Biochemist: The target is the ribosome assembly RNA-binding protein YhbY from Bacillota: MITGKQRAYLRKMAHQLEPIFQIGKEGVTDAFIDGLNKALTKREILKVHILETAMLDTRDTCNYVAERLGAEPVQAIGNKFIIYRKSDEEKYRKIELPRK

The starting binder is a nanobody, numbered sequentially along its chain: QVQLQESGGGLVQAGGSLRLSCAASGSGFIILGMGWYRQAPGKEREQVAGIFDDGTIRYADSVKGRFTISRDNDTVYLQMNSLKPEDTAVYYCAAFVVSPSGPGRIRRYWGQGTQVTVSS

How does it sit?

Structural biologist: All structures and outcomes here are model predictions, with nothing measured. The binder's Leu32, Phe52, Phe96 and Ile106 gather around the target's helical Tyr64. Its Tyr37 hydrogen-bonds to target Glu67, while its Arg108 and Asp54 form salt bridges with target Glu67 and Arg68, respectively.

Biochemist: What does replacing the binder's leucine 32 with glutamine do?

Structural biologist: Leu32, in CDR1, rests against target Tyr64. The replacement is predicted to impair binding severely, and no reliable pose emerges. A polar amide probably makes a poor partner for the ring.

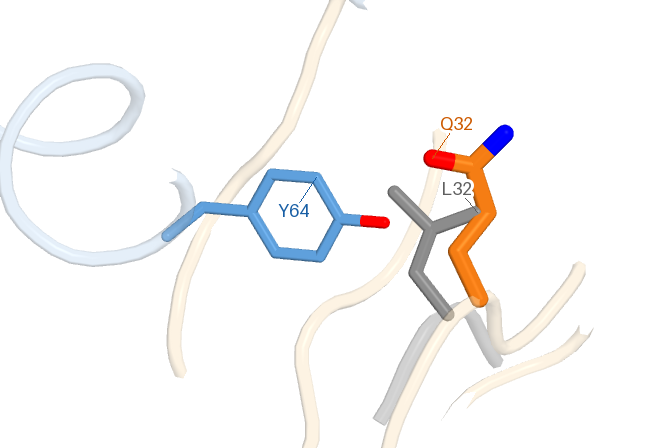
Leucine 32 to glutamine beside Tyr64, with the old side chain gray, the new one orange and target residues blue. Only one of the repeated predictions is pictured each time, with dashes for its possible hydrogen bonds; the description keeps to bonds found in a majority of the models.

Biochemist: And leucine 32 to methionine, at that same contact?

Structural biologist: It underperforms in silico, though less severely, again without a dependable pose. Methionine is also hydrophobic, so leucine's branched shape may matter too.

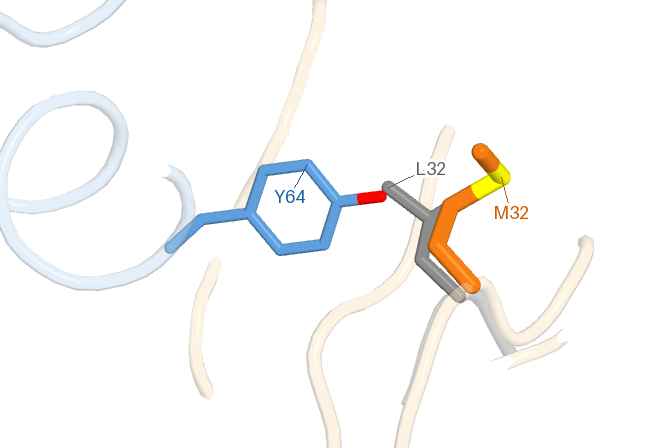
Leucine 32 to methionine beside target Tyr64.

Biochemist: What about phenylalanine 96 to serine in CDR3?

Structural biologist: Phe96 lies against the target's Asn63, Tyr64 and Glu67. Serine is predicted to impair binding and leaves the placement uncertain. So small a side chain presumably cannot cover that helix surface.

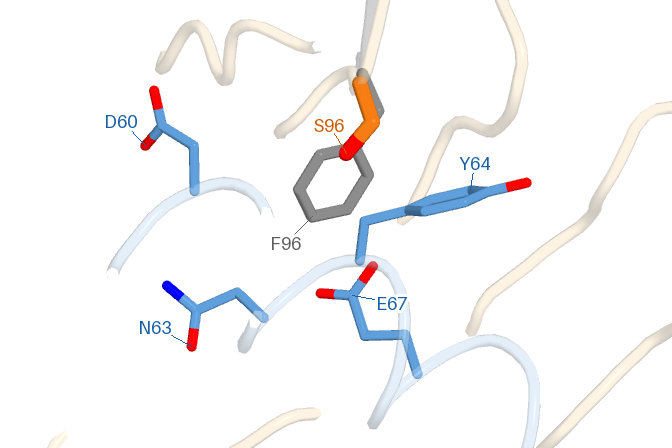
Phenylalanine 96 to serine near target Asn63, Tyr64 and Glu67.

Biochemist: How does arginine 107 to leucine fare?

Structural biologist: This CDR3 arginine only grazes target Asp60. Leucine underperforms badly in silico, with no trustworthy pose. That faint contact hardly explains the loss, though attraction to the acidic surface may contribute.

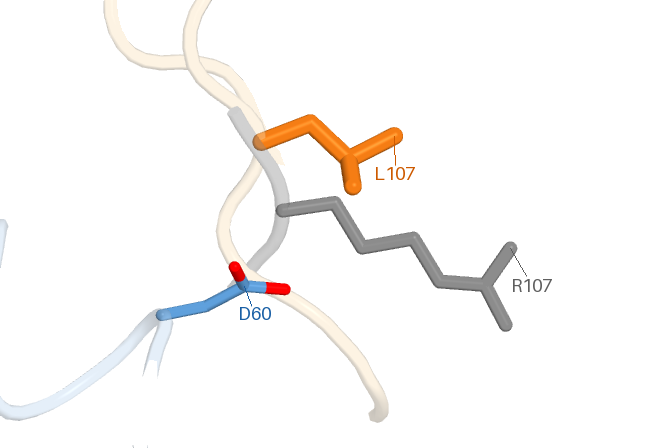
Arginine 107 to leucine near target Asp60.

Biochemist: And glycine 33 to alanine?

Structural biologist: Gly33, in CDR1, has no stable contact with the target. Alanine is predicted to improve binding and enters the parent sequence, the best design so far. Its methyl brushes target Tyr64 and may fill a little space or steady the backbone.

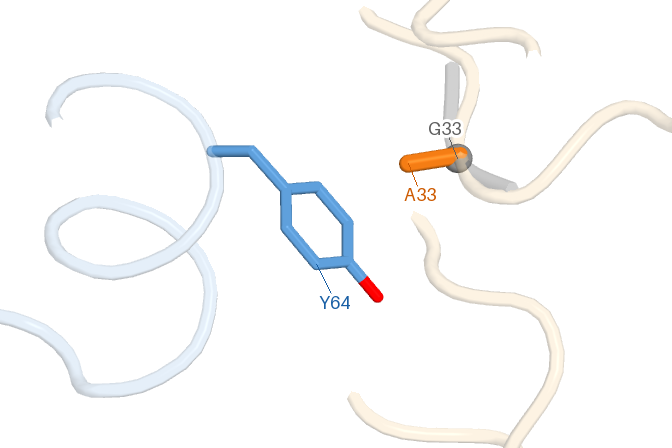
Glycine 33 to alanine beside target Tyr64.

Biochemist: What if glycine 104 goes to asparagine and arginine 105 to leucine?

Structural biologist: Both CDR3 residues skim target Leu56, and Arg105 also skims Met55. The pair underperforms the parent sequence in silico and is dropped. Yet Asn104 hydrogen-bonds to the backbone of target Lys25 and Gly27, and Leu105 lies against Met55 and Leu56. These contacts do not explain the result.

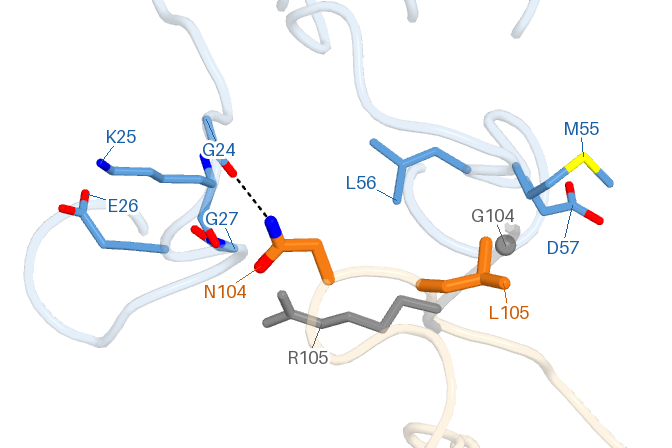
Glycine 104 to asparagine and arginine 105 to leucine near target Lys25, Gly27, Met55 and Leu56.

Biochemist: What about phenylalanine 96 to tyrosine?

Structural biologist: Here the old ring covers target Asn63, Tyr64 and Glu67. Predicted binding is essentially unchanged, so the parent sequence stands. Tyrosine keeps that packing and adds a hydrogen bond to Glu67, which may merely repay the cost of taking its hydroxyl out of water.

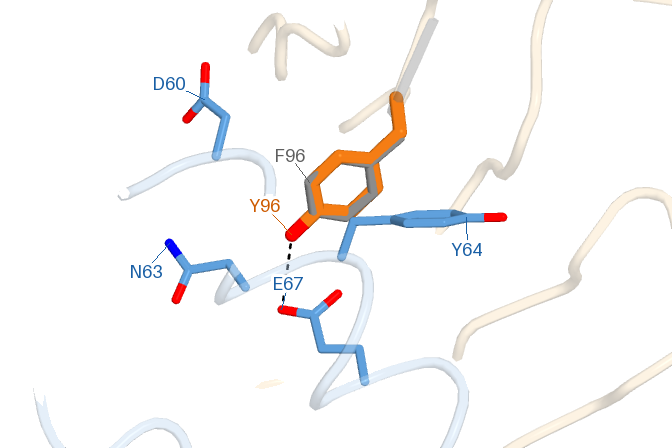
Phenylalanine 96 to tyrosine near target Asn63, Tyr64 and Glu67.

Biochemist: And phenylalanine 96 to arginine, on the same patch?

Structural biologist: That is predicted to impair binding sharply, and no convincing pose remains. Despite the nearby target Glu67, a flexible, charged chain seems unable to substitute for an aromatic ring.

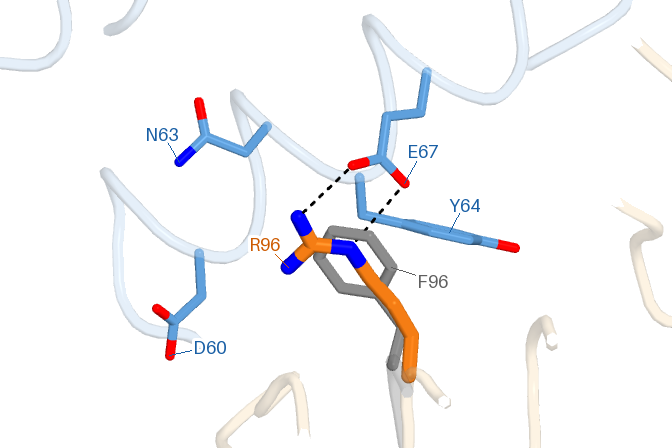
Phenylalanine 96 to arginine near target Asn63, Tyr64 and Glu67.

Biochemist: The next step combines phenylalanine 96 to tyrosine, glycine 102 to histidine and arginine 105 to leucine. What happens?

Structural biologist: Beforehand, Phe96 covers its helix patch, Gly102 has no steady partner, and Arg105 skims target Met55 and Leu56. The combination outperforms by a wide margin in silico and becomes the parent sequence. Tyr96 hydrogen-bonds to target Glu67, His102 meets Met55 and bonds to the Ala54 backbone, and Leu105 settles against Leu56 and Asp57. Tyrosine alone is neutral, so the other replacements probably contribute, but their shares cannot be separated.

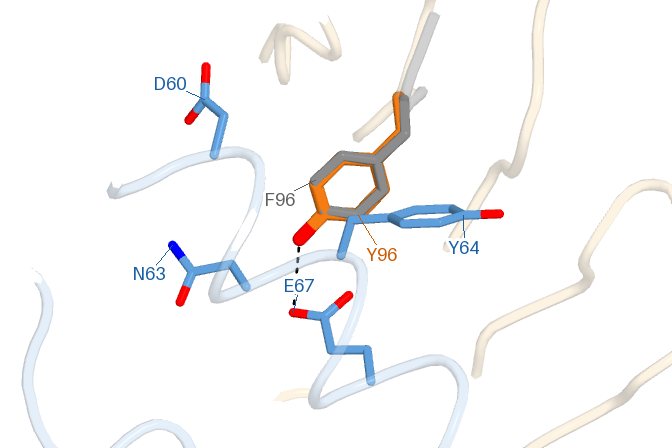
Phenylalanine 96 to tyrosine amid target Asp60, Asn63, Tyr64 and Glu67.

Biochemist: In CDR2, how about phenylalanine 52 to tyrosine with arginine 58 to threonine?

Structural biologist: Phe52 sits on target Tyr64, Glu67 and Arg68. Arg58 hydrogen-bonds to the Arg68 backbone and lies along Leu69 and Gly70. The pair is predicted to impair binding greatly. Tyr52 keeps the packing and bonds to Glu67, but Thr58 merely grazes Glu67, and the binder shifts. Losing arginine's reach is a plausible cause, though neither replacement is isolated.

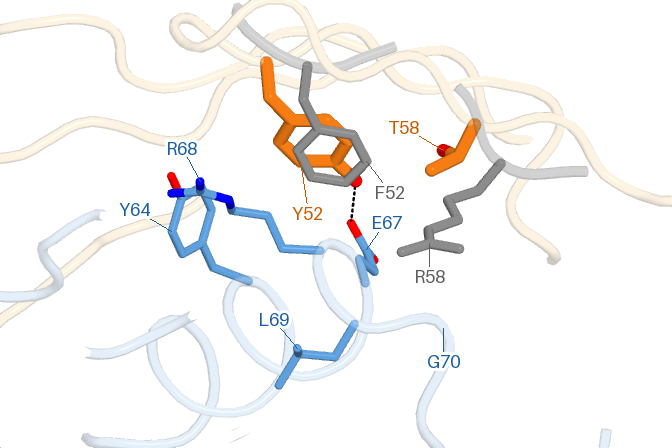
Phenylalanine 52 to tyrosine and arginine 58 to threonine near target Tyr64, Glu67, Arg68, Leu69 and Gly70.

Biochemist: And arginine 58 to isoleucine with tyrosine 96 to glutamine?

Structural biologist: Arg58 holds the end of the target helix, while Tyr96 covers Asn63, Tyr64 and Glu67. In silico this variant underperforms heavily and has no reliable placement. Losing either the backbone hydrogen bond or the ring could be responsible.

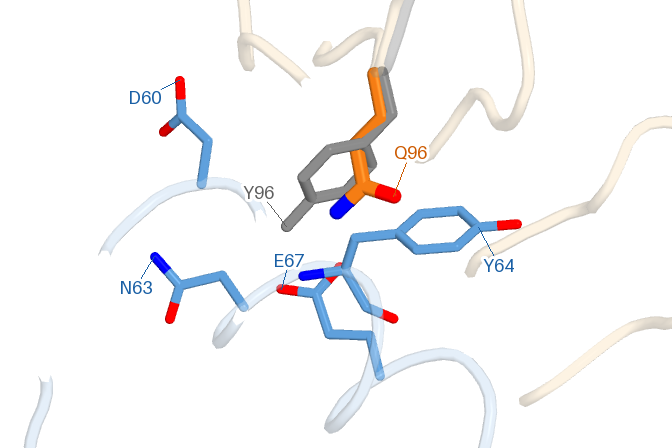
Tyrosine 96 to glutamine, overlaid on the earlier pose near target Asn63, Tyr64 and Glu67.

Biochemist: What does isoleucine 106 to valine do?

Structural biologist: Ile106, in CDR3, touches target Val28 and Tyr64. Valine is predicted to impair binding substantially. It keeps Tyr64 and gains packing and a backbone hydrogen bond with Thr61, but loses Val28, while binder Leu105 leaves target Leu56. Isoleucine's extra carbon may be needed to span this hydrophobic patch and position the loop.

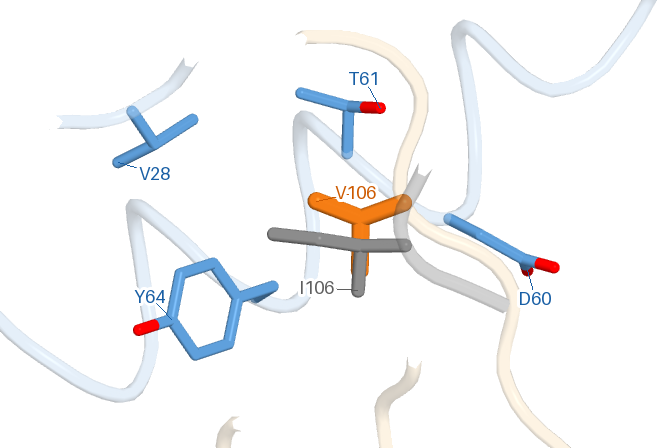
Isoleucine 106 to valine among target Val28, Thr61 and Tyr64.

Biochemist: What about arginine 58 to valine plus arginine 107 to asparagine?

Structural biologist: Arg58 grips the target's Arg68 backbone, and Arg107 now forms salt bridges with target Asp57 and Asp60. The variant markedly underperforms in silico. The binder shifts, leaving Val58 just brushing Glu67 and Asn107 just brushing Asp60. Both side chains are shorter and uncharged, and either loss could matter.

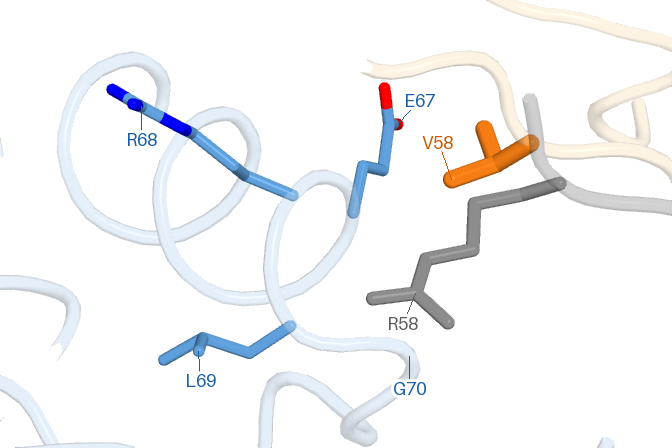
Arginine 58 to valine near target Glu67, Arg68, Leu69 and Gly70.

Biochemist: And isoleucine 30 to threonine with glycine 104 to asparagine?

Structural biologist: Ile30, in CDR1, has no lasting target contact, and Gly104 lightly touches target Lys25, Glu26, Gly27 and Leu56. This step is predicted to improve binding, and both replacements join the parent sequence. Asn104 hydrogen-bonds to the Lys25 backbone and rests on Gly27, although binder His102 loses its contacts and Thr30 makes no steady ones. The amide may anchor the loop, but it is not isolated. Asn104 with Leu105 underperformed earlier, so context seems to matter.

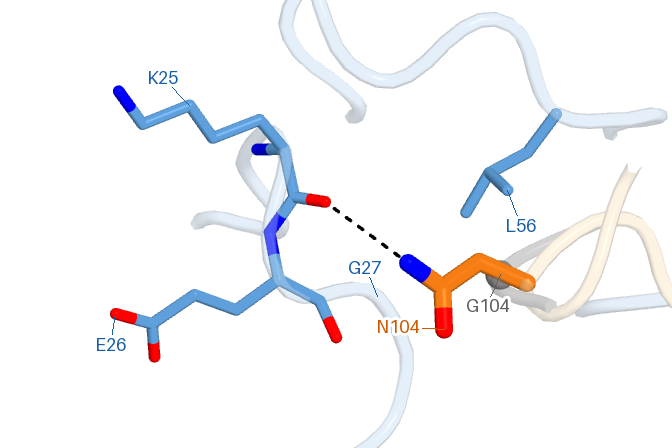
Glycine 104 to asparagine near target Lys25, Glu26, Gly27 and Leu56.

Biochemist: How about phenylalanine 52 to glutamate and asparagine 104 to leucine?

Structural biologist: Phe52 covers target Tyr64, Glu67 and Arg68, while Asn104 holds the Lys25 loop. The prediction is for greatly impaired binding. The binder adopts a different pose, with Glu52 grazing target Phe21 and Leu104 against Met13, Lys94 and Ile95. An acid beside Glu67, or the loss of asparagine's hydrogen bond, might disfavor the original site.

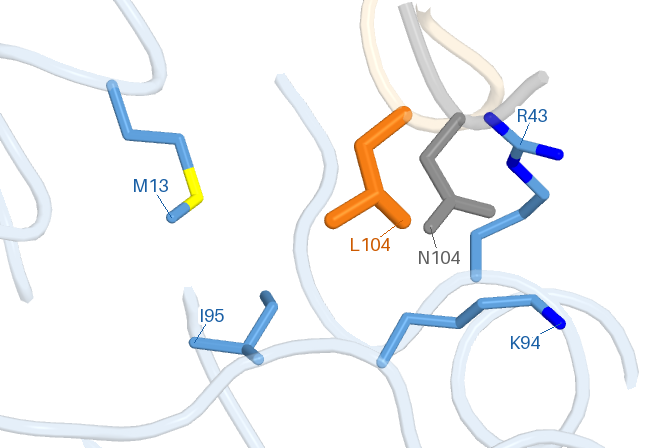
Asparagine 104 to leucine near target Met13, Lys94 and Ile95, with the old binder overlaid on the new pose.

Biochemist: And asparagine 104 to aspartate, isoleucine 106 to lysine and arginine 108 to lysine?

Structural biologist: Asn104 meets target Lys25 and Gly27, and Ile106 meets Val28 and Tyr64. Arg108 pairs with Glu67, lies on Asn63 and makes a backbone hydrogen bond with Asp60. The trio underperforms severely in silico, without a credible pose. A charge in the hydrophobic patch at 106 is a likely culprit, but the others may share the blame.

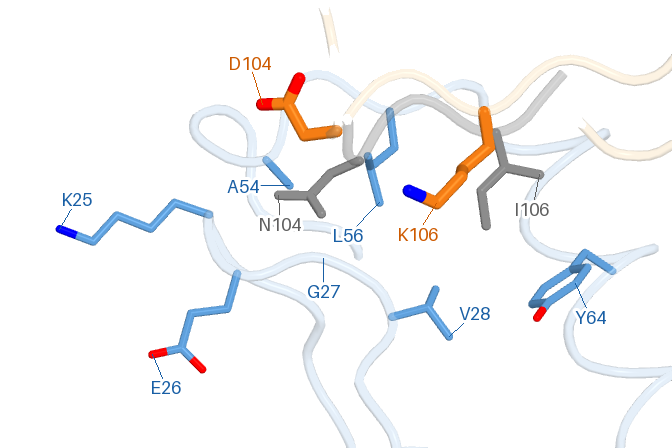
Isoleucine 106 to lysine and asparagine 104 to aspartate, overlaid on the earlier pose near target Lys25, Gly27, Val28 and Tyr64.

Biochemist: Which design is best overall?

Structural biologist: The one carrying Thr30, Ala33, Tyr96, His102, Asn104 and Leu105, which far outperforms the start in silico and has a confidently modelled interface: QVQLQESGGGLVQAGGSLRLSCAASGSGFTILAMGWYRQAPGKEREQVAGIFDDGTIRYADSVKGRFTISRDNDTVYLQMNSLKPEDTAVYYCAAYVVSPSHPNLIRRYWGQGTQVTVSS

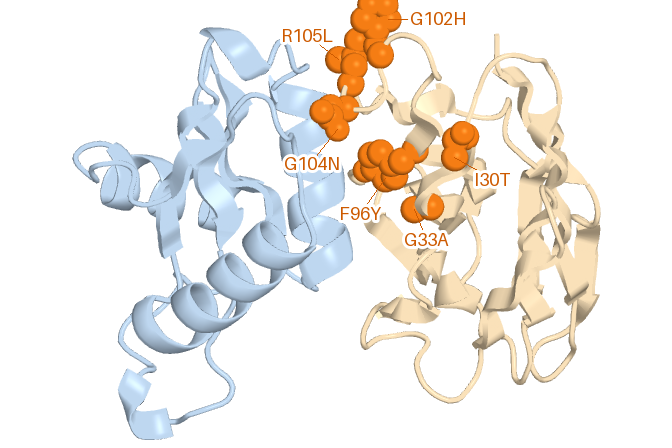
The final complex, with the target pale blue, the binder pale orange and side chains that differ from the start as orange spheres.

Biochemist: So what does this target want from a binder?

Structural biologist: The predictions favor closely fitting hydrophobic side chains around target Tyr64: leucine at binder position 32, alanine at 33, isoleucine at 106, and phenylalanine or tyrosine at 96, with Phe52 alongside. Around that core they favor keeping binder Arg107 facing target Asp60, Arg108 and Tyr37 facing Glu67, and Asp54 and Arg58 engaging Arg68. Binder Asn104 and Leu105 reach the target's loops, but are favored only in combination with other replacements.

They argue against shrinking the core side chains, making them strongly polar or charged, or trading those arginines for shorter, neutral residues. Even methionine at 32 or valine at 106 is disfavored, and an added hydrogen bond does not by itself ensure better predicted binding.